The target is a putative sensory subunit of a low CO2-induced protein complex from the Terrabacteria group, possibly a single domain of it.

Target sequence: MYLNLARILTYHVVAGKLMKADLAKVNSVISLEGSPISIDCSDGFEVKNATVIAADIEADNGVIHVIDNVILMG

The starting design is a 92-residue minibinder with one strand and three helices.

Starting sequence: SLINFKFSIKPDDDKKLLKKLIKLKDAIENTDDDDELKKLVYDVLKTMFGKIKKAVKKYMKDKKISKKLKKALANALKEGDEEVKEAEAAAS

Here is the predicted structure of the unmutated complex.
């Protein structure tokens, strides 16, 4: 069902410029899809169940954090 | 896969991509046209991954990163290319 892919895609997007330093101040952020993404910087840098392997990659329209696995709502 | 990239968007830096993402979000809840949804997903993926690929390639050139990390990033870009191709096929 293509609707699930659309939801997963929008789950990986967060509105606003959120550097690692910004994410380290919170326990979660709300995705564009609307569900929370948990943040854990206590032992490395993790978002939901994925590890951020490269952080703070600046793009002309935002910031990219590369993760090692897909993250899913729920 | 393209899902390996988490992306934050400044509110006013690229109104075209943000508009496409909002349109996709609205379509998830408000359209019953699967063909329109497939085309919107492809349009968003193509646009967003294009920007991601440009930024990641620049990062790989402008920073002294390890060979291991460079290989991991190259693999992630290859997976993203494959996901864009899959979305294109689904939208055709």
């Amino acid at each position: 069902m293509y609707l699930n892919l659309a939801r997963i895609l929008t789950y990986h997007v967060v509105a606003g410029k959120l550097m690692k330093a910004d994410l380290a101040k919170v326990n979660s952020v709300i995705s564009l899809e609307g569900s929370p993404i948990s943040i854990d910087c206590s032992d490395g840098f993790e978002v939901k169940n994925a590890t951020v392997i490269a952080a703070d990659i600046e793009a002309d329209n935002g910031v990219i954090h590369v993760i090692d696995n897909v993250i899913l709502m729920g | 896969s393209l899902i390996n990239f988490k992306f934050s968007i400044k509110p006013d830096d690229d109104k075209k991509l943000l508009k496409k993402l909002i349109k996709l979000k609205d379509a998830i809840e408000n359209t019953d046209d699967d063909d329109e949804l497939k085309k919107l997903v492809y349009d968003v993926l193509k646009t967003m991954f294009g920007k991601i690929k440009k930024a990641v390639k620049k990062y790989m050139k402008d920073k002294k990163i390890s060979k291991k990390l460079k290989k991991a990033l190259a693999n992630a870009l290859k997976e993203g290319d494959e996901e864009v191709k899959e979305a294109e096929a689904a939208a055709s």

The site combines a helical stretch of the target, Y2 to H12, with strands around V14 and H65. The binder's strand pairs with these strands, while its helices cover the helical stretch and reach the region from I57 to N61. All structures and binding outcomes here are computed predictions, not measurements.

## Trial 1: position 45

The change is L to F at position 45, in the binder's second helix, where leucine rests against target L9. Predicted engagement of the target is essentially unchanged, and the starting design stays. F45 also meets L9, so the larger ring seems to fit without finding a new partner.

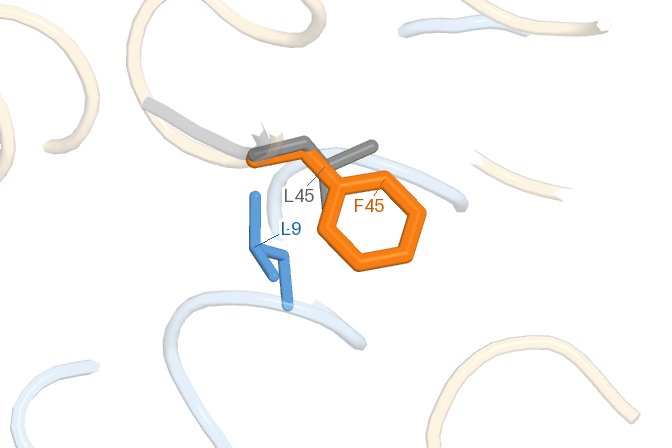
L to F at position 45 beside target L9, with the old side chain gray, the new one orange and target residues blue. Here and below, any dashes link polar atoms that lie close in one sampled model; a bond that most other predictions lack is treated as absent in the text.

## Trial 2: position 6

The change is K to P at position 6, in the binder's strand. Lysine lies against target H65 and shares a backbone hydrogen bond with it. The predicted affinity class is unaltered, so the change is not kept. P6 retains that bond and touches target H12 and I67. Proline lacks a backbone NH and usually suits strands poorly, which may offset its new contacts.

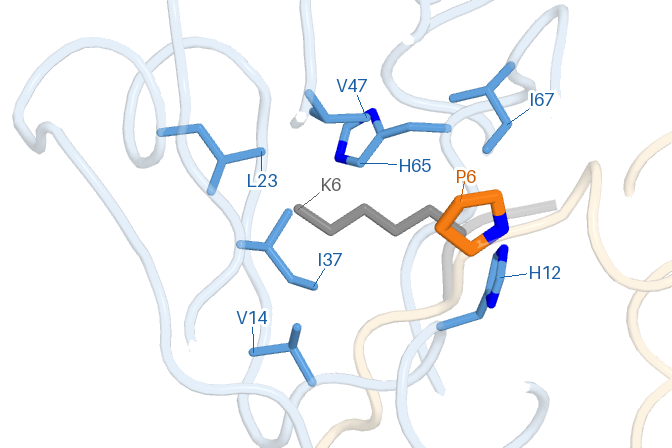
K to P at position 6, with target residues including H12, H65 and I67.

## Trial 3: positions 6, 8 and 25

The changes are K to N at position 6, S to P at position 8 and K to F at position 25. In the strand, K6 pairs with target H65, while S8 pairs with target V63 and touches K17. K25, in the first helix, contacts target L32.

This variant is predicted to bind far worse and is dropped. N6 now pairs with target V63, P8 loses that pairing, and F25 meets target L32 and E33. Backbone bonds from binder F7 to target H12 and binder I9 to target V14 disappear. The strand appears to slip out of register, plausibly because of the proline, though no change is isolated.

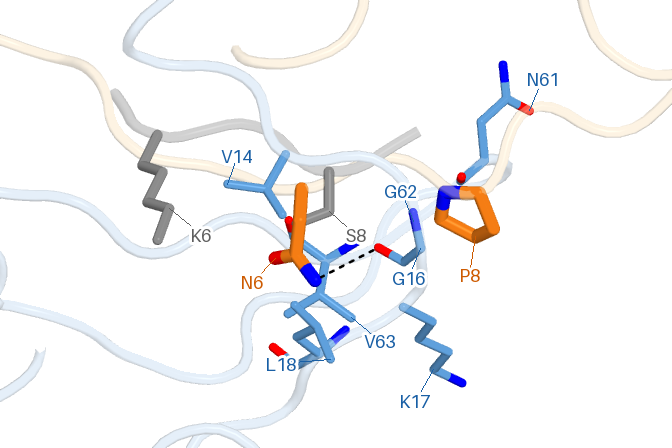
K to N at position 6 and S to P at position 8 near target V14, K17 and V63, with the old binder overlaid on the new pose.

## Trial 4: positions 5, 48 and 69

The changes are F to R at position 5, M to Y at position 48 and L to K at position 69. F5, in the strand, rests on target V66. M48, in the second helix, covers target L9 and V13, and L69, in the third, grazes target I53 and A54.

In predicted binding, this is a step backward from the best design so far. Y48 keeps the methionine's partners and K69 brushes I53, but R5 has no stable contact. The strand loses backbone bonds to target V63, H65 and I67. Putting a charge against nonpolar V66 may unsettle it, although the other changes could contribute.

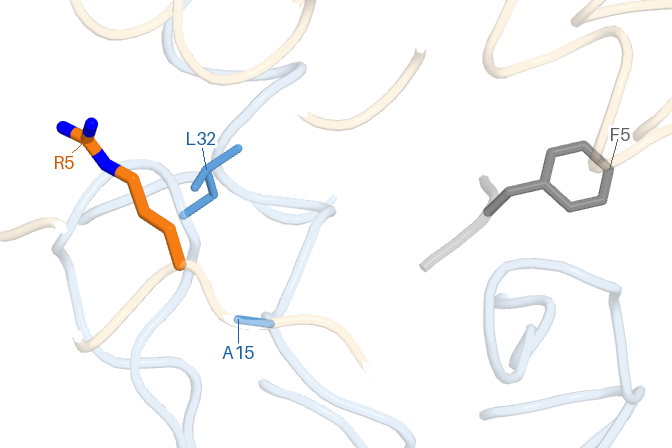
F to R at position 5 with target A15 and L32, the old binder overlaid on the new pose.

## Trial 5: position 24

The change is L to K at position 24, where the binder's first helix sits against target A6 and T10. The short version is likely worse binding, so leucine stays. K24 finds no lasting partner, and binder L21 and K25 lose their target contacts too. Burying a lysine is costly, which probably shifts this helix.

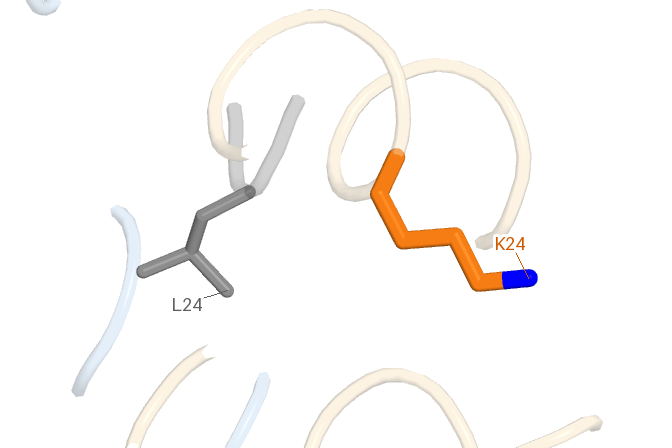
L to K at position 24, with the old binder overlaid on the new pose and no target residue near enough to draw.

## Trial 6: position 38

The change is K to R at position 38, in the second helix, where lysine lies along target Y2. Modelled engagement holds steady, and the change is not kept. R38 also lies against Y2, suggesting that either long, positive side chain serves beside this ring.

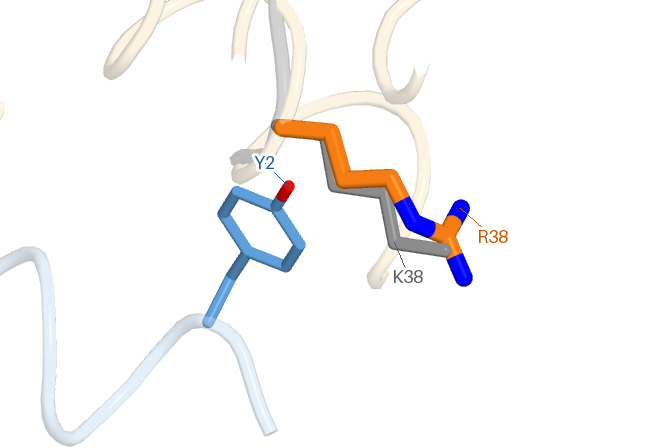
K to R at position 38 beside target Y2.

## Trial 7: positions 37, 38 and 87

The changes are L to E at position 37, K to R at position 38 and A to G at position 87. In the second helix, L37 contacts target Y2 and L3, and K38 contacts Y2. A87, in the third helix, only skims Y2.

The predicted affinity class is compromised, and the variant is dropped. R38 keeps Y2, E37 only grazes L3, and G87 has no stable contact. Binder V44 and M48 also lose target L9. Since R38 is neutral alone, the likelier causes are a charge on a nonpolar patch, a helix-loosening glycine, or both.

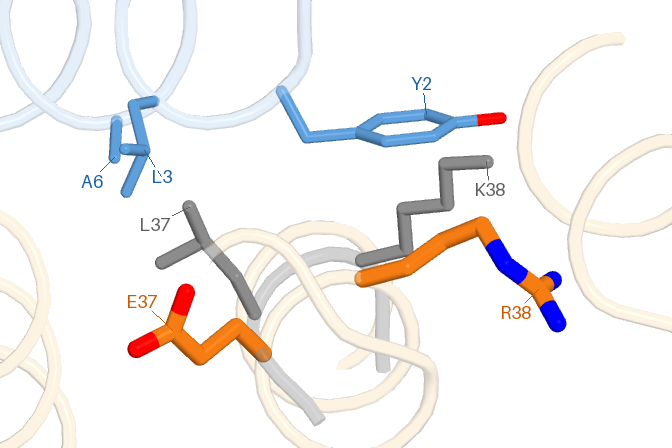
L to E at position 37 and K to R at position 38, with target Y2, L3 and A6.

## Trial 8: position 28

The change is I to M at position 28, in the first helix, where isoleucine nestles among target L3, A6 and R7. This variant is expected to bind about the same, so isoleucine stays. M28 reaches the same residues, and the patch appears to accept either nonpolar shape.

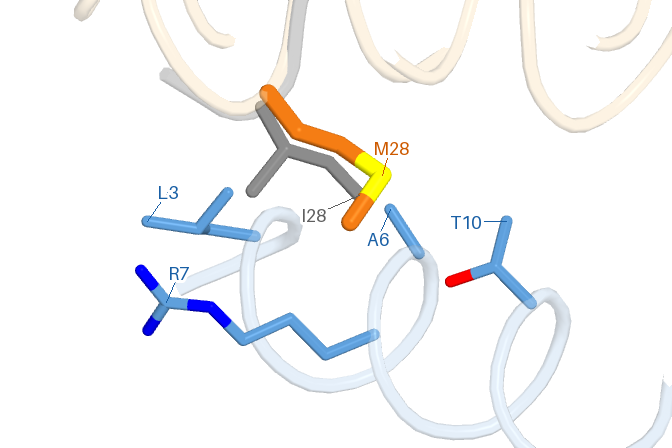
I to M at position 28, with target L3, A6, R7 and T10.

## Trial 9: positions 24, 37 and 69

The changes are L to F at position 24, L to M at position 37 and L to I at position 69. L24 contacts target A6 and T10, L37 contacts target Y2 and L3, and L69 lightly touches target I53 and A54.

For predicted binding, this falls behind the best design so far. F24 adds target L9, M37 loses L3, and I69 remains peripheral. Binder L21 loses target V13, and binder V41 loses target Y2 and A6. The ring may crowd the helices apart, but the changes cannot be separated. Staying hydrophobic seems insufficient here.

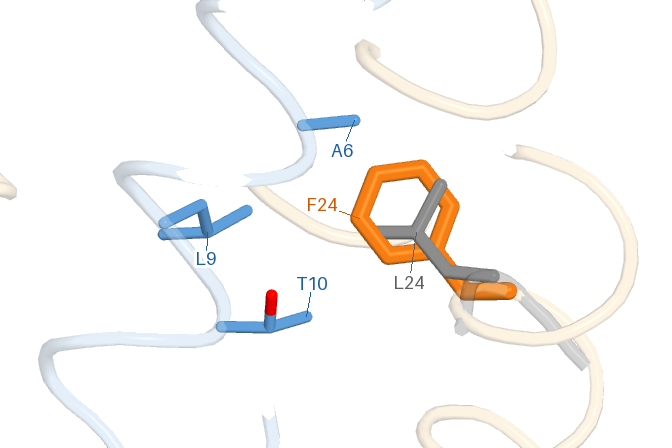
L to F at position 24, with target A6, L9 and T10.

## Trial 10: position 59

The change is Y to M at position 59, in the second helix, where tyrosine leans on target I57. The outcome is likely worse binding, and tyrosine stays. M59 still touches I57, so the contacts do not explain the loss. A broad, rigid ring may simply cover this surface better.

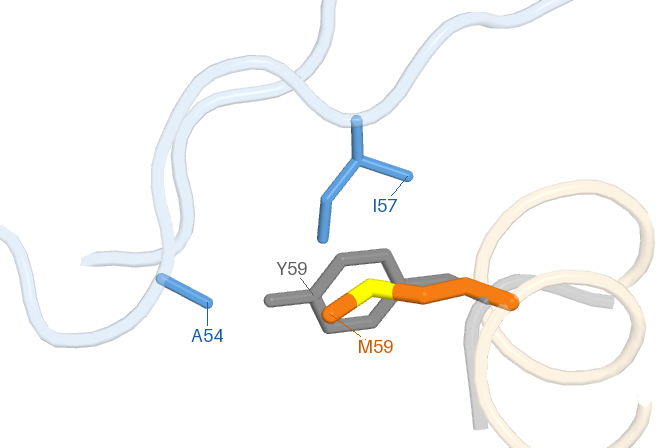
Y to M at position 59, with target A54 and I57.

## Trial 11: position 6

The change is K to E at position 6, where lysine both touches target H65 and pairs with its backbone. Predicted engagement intensifies, and this becomes the best design so far. E6 keeps the backbone bond but no longer lies against H65, so added contact is not the explanation. Removing a positive charge near the target's histidines may help, although proline also removes it without a gain.

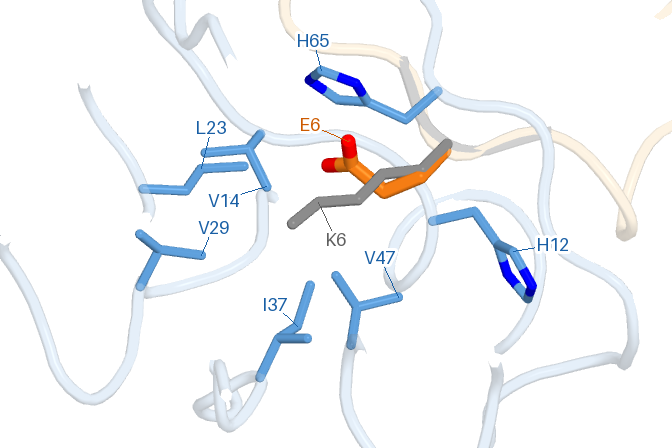
K to E at position 6, with target residues including H12, V14 and H65.

## Trial 12: position 6

The change is E to H at position 6, where the newly adopted glutamate pairs with the backbone of target H65. The computed affinity class is unaltered, so E6 stays. H6 keeps that bond and touches target H12 and V14. The tie suggests that a negative charge is not required.

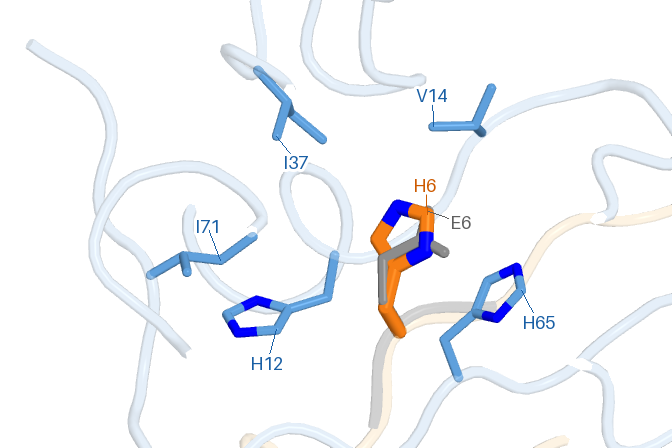
E to H at position 6, with target residues including H12, V14 and H65.

## Trial 13: position 45

The change is L to M at position 45, where leucine contacts target L9. This variant is predicted to bind better and becomes the best design so far, carrying E6 and M45. M45 still meets L9. Binder L69 gains target A54, while binder K25, V41 and V44 lose contacts, so the contacts give no clear explanation. Flexible methionine may let the helices settle in a way that leucine and phenylalanine do not.

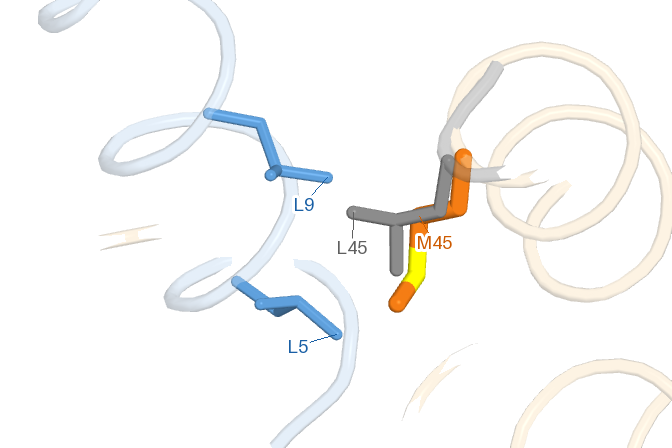
L to M at position 45, with target L5 and L9.

## Trial 14: positions 7, 17 and 51

The changes are F to Y at position 7, L to Y at position 17 and K to R at position 51. In the strand, F7 pairs with the backbone of target H12 and V14 and nestles among A59, G62, V63 and I64. Binder L17 grazes target N61. K51, in the second helix, touches N61 and forms a salt bridge with target D60.

In predicted binding, this is a large step backward, and the variant is dropped. Y7 loses the H12 bond and its pocket contacts, meeting N61 instead. Y17 and R51 make only glancing contact, and binder K54 takes over the bridge. The added hydroxyl at position 7 may not suit a snug, largely nonpolar pocket, though it is not tested alone.

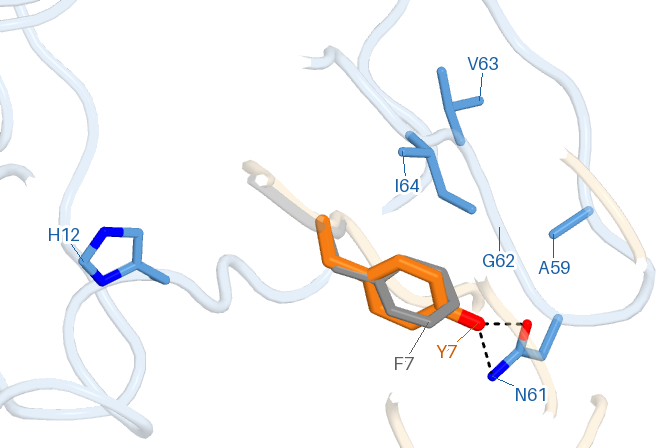
F to Y at position 7, with target residues including H12, A59, N61 and I64.

## Trial 15: position 51

The change is K to N at position 51, where lysine bridges to target D60 and touches N61. The short version is likely no change in binding, so lysine stays. N51 only brushes N61, but binder K54 now bridges to D60, which probably compensates.

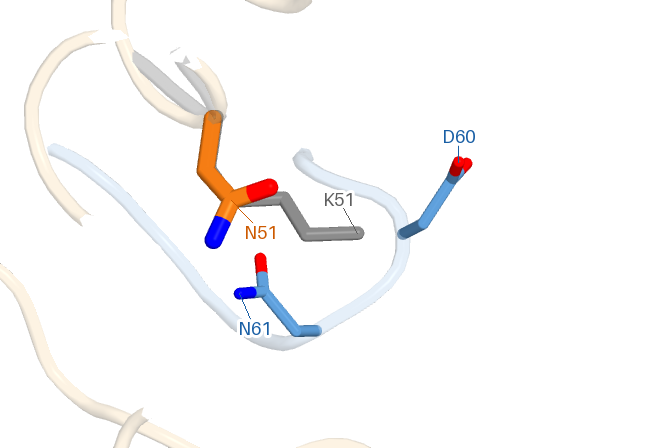
K to N at position 51, with target D60 and N61.

## Trial 16: positions 3, 6 and 51

The changes are I to F at position 3, E to L at position 6 and K to N at position 51. I3, in the loop before the strand, touches target V70 and hydrogen-bonds through its backbone to target H12. E6 pairs with target H65, and K51 bridges to target D60.

Predicted engagement strengthens, and all three changes are kept. F3 retains its contacts and spreads over target L5, I8, L9 and H12. L6 keeps its backbone bond and lies against target H12, V47 and H65, while K54 again bridges to D60. Since N51 is neutral alone, wider nonpolar coverage by F3, L6 or both is the likely reason.

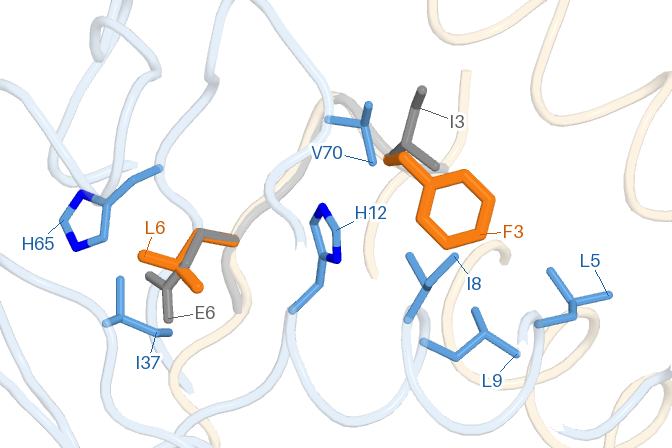
E to L at position 6 and I to F at position 3, with target residues including L5, I8, L9, H12 and H65.

## The final design

The best design overall differs from the start by F3, L6, M45 and N51. It is predicted to bind far better, with a confidently modelled interface.

Final sequence: SLFNFLFSIKPDDDKKLLKKLIKLKDAIENTDDDDELKKLVYDVMKTMFGNIKKAVKKYMKDKKISKKLKKALANALKEGDEEVKEAEAAAS

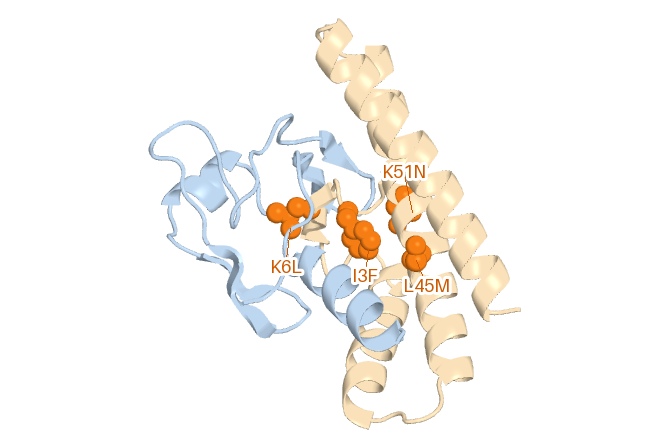
The final complex, with the target pale blue, the binder pale orange and side chains that differ from the start as orange spheres.

The predictions favor a binder whose positions 4 to 10 pair in register with the target's strands. Phenylalanines at binder positions 5 and 7 cover target V66 and I64, and variants with R5, Y7 or P8 fare worse, though always alongside other changes. Position 6 does better with glutamate than lysine and also accepts histidine. Leucine there, together with an aromatic ring at position 3, features in the best design.

Against the target's helical stretch, the predictions favor well-fitting nonpolar side chains on the binder: leucine at 24 and 37, isoleucine or methionine at 28, and methionine at 45. Position 38 takes lysine or arginine beside target Y2, tyrosine is preferred to methionine at 59, and a lysine at 51 or 54 can serve target D60. The main things to avoid appear to be charges on the nonpolar contact faces, extra bulk in snug positions, and anything that shifts the strand pairing.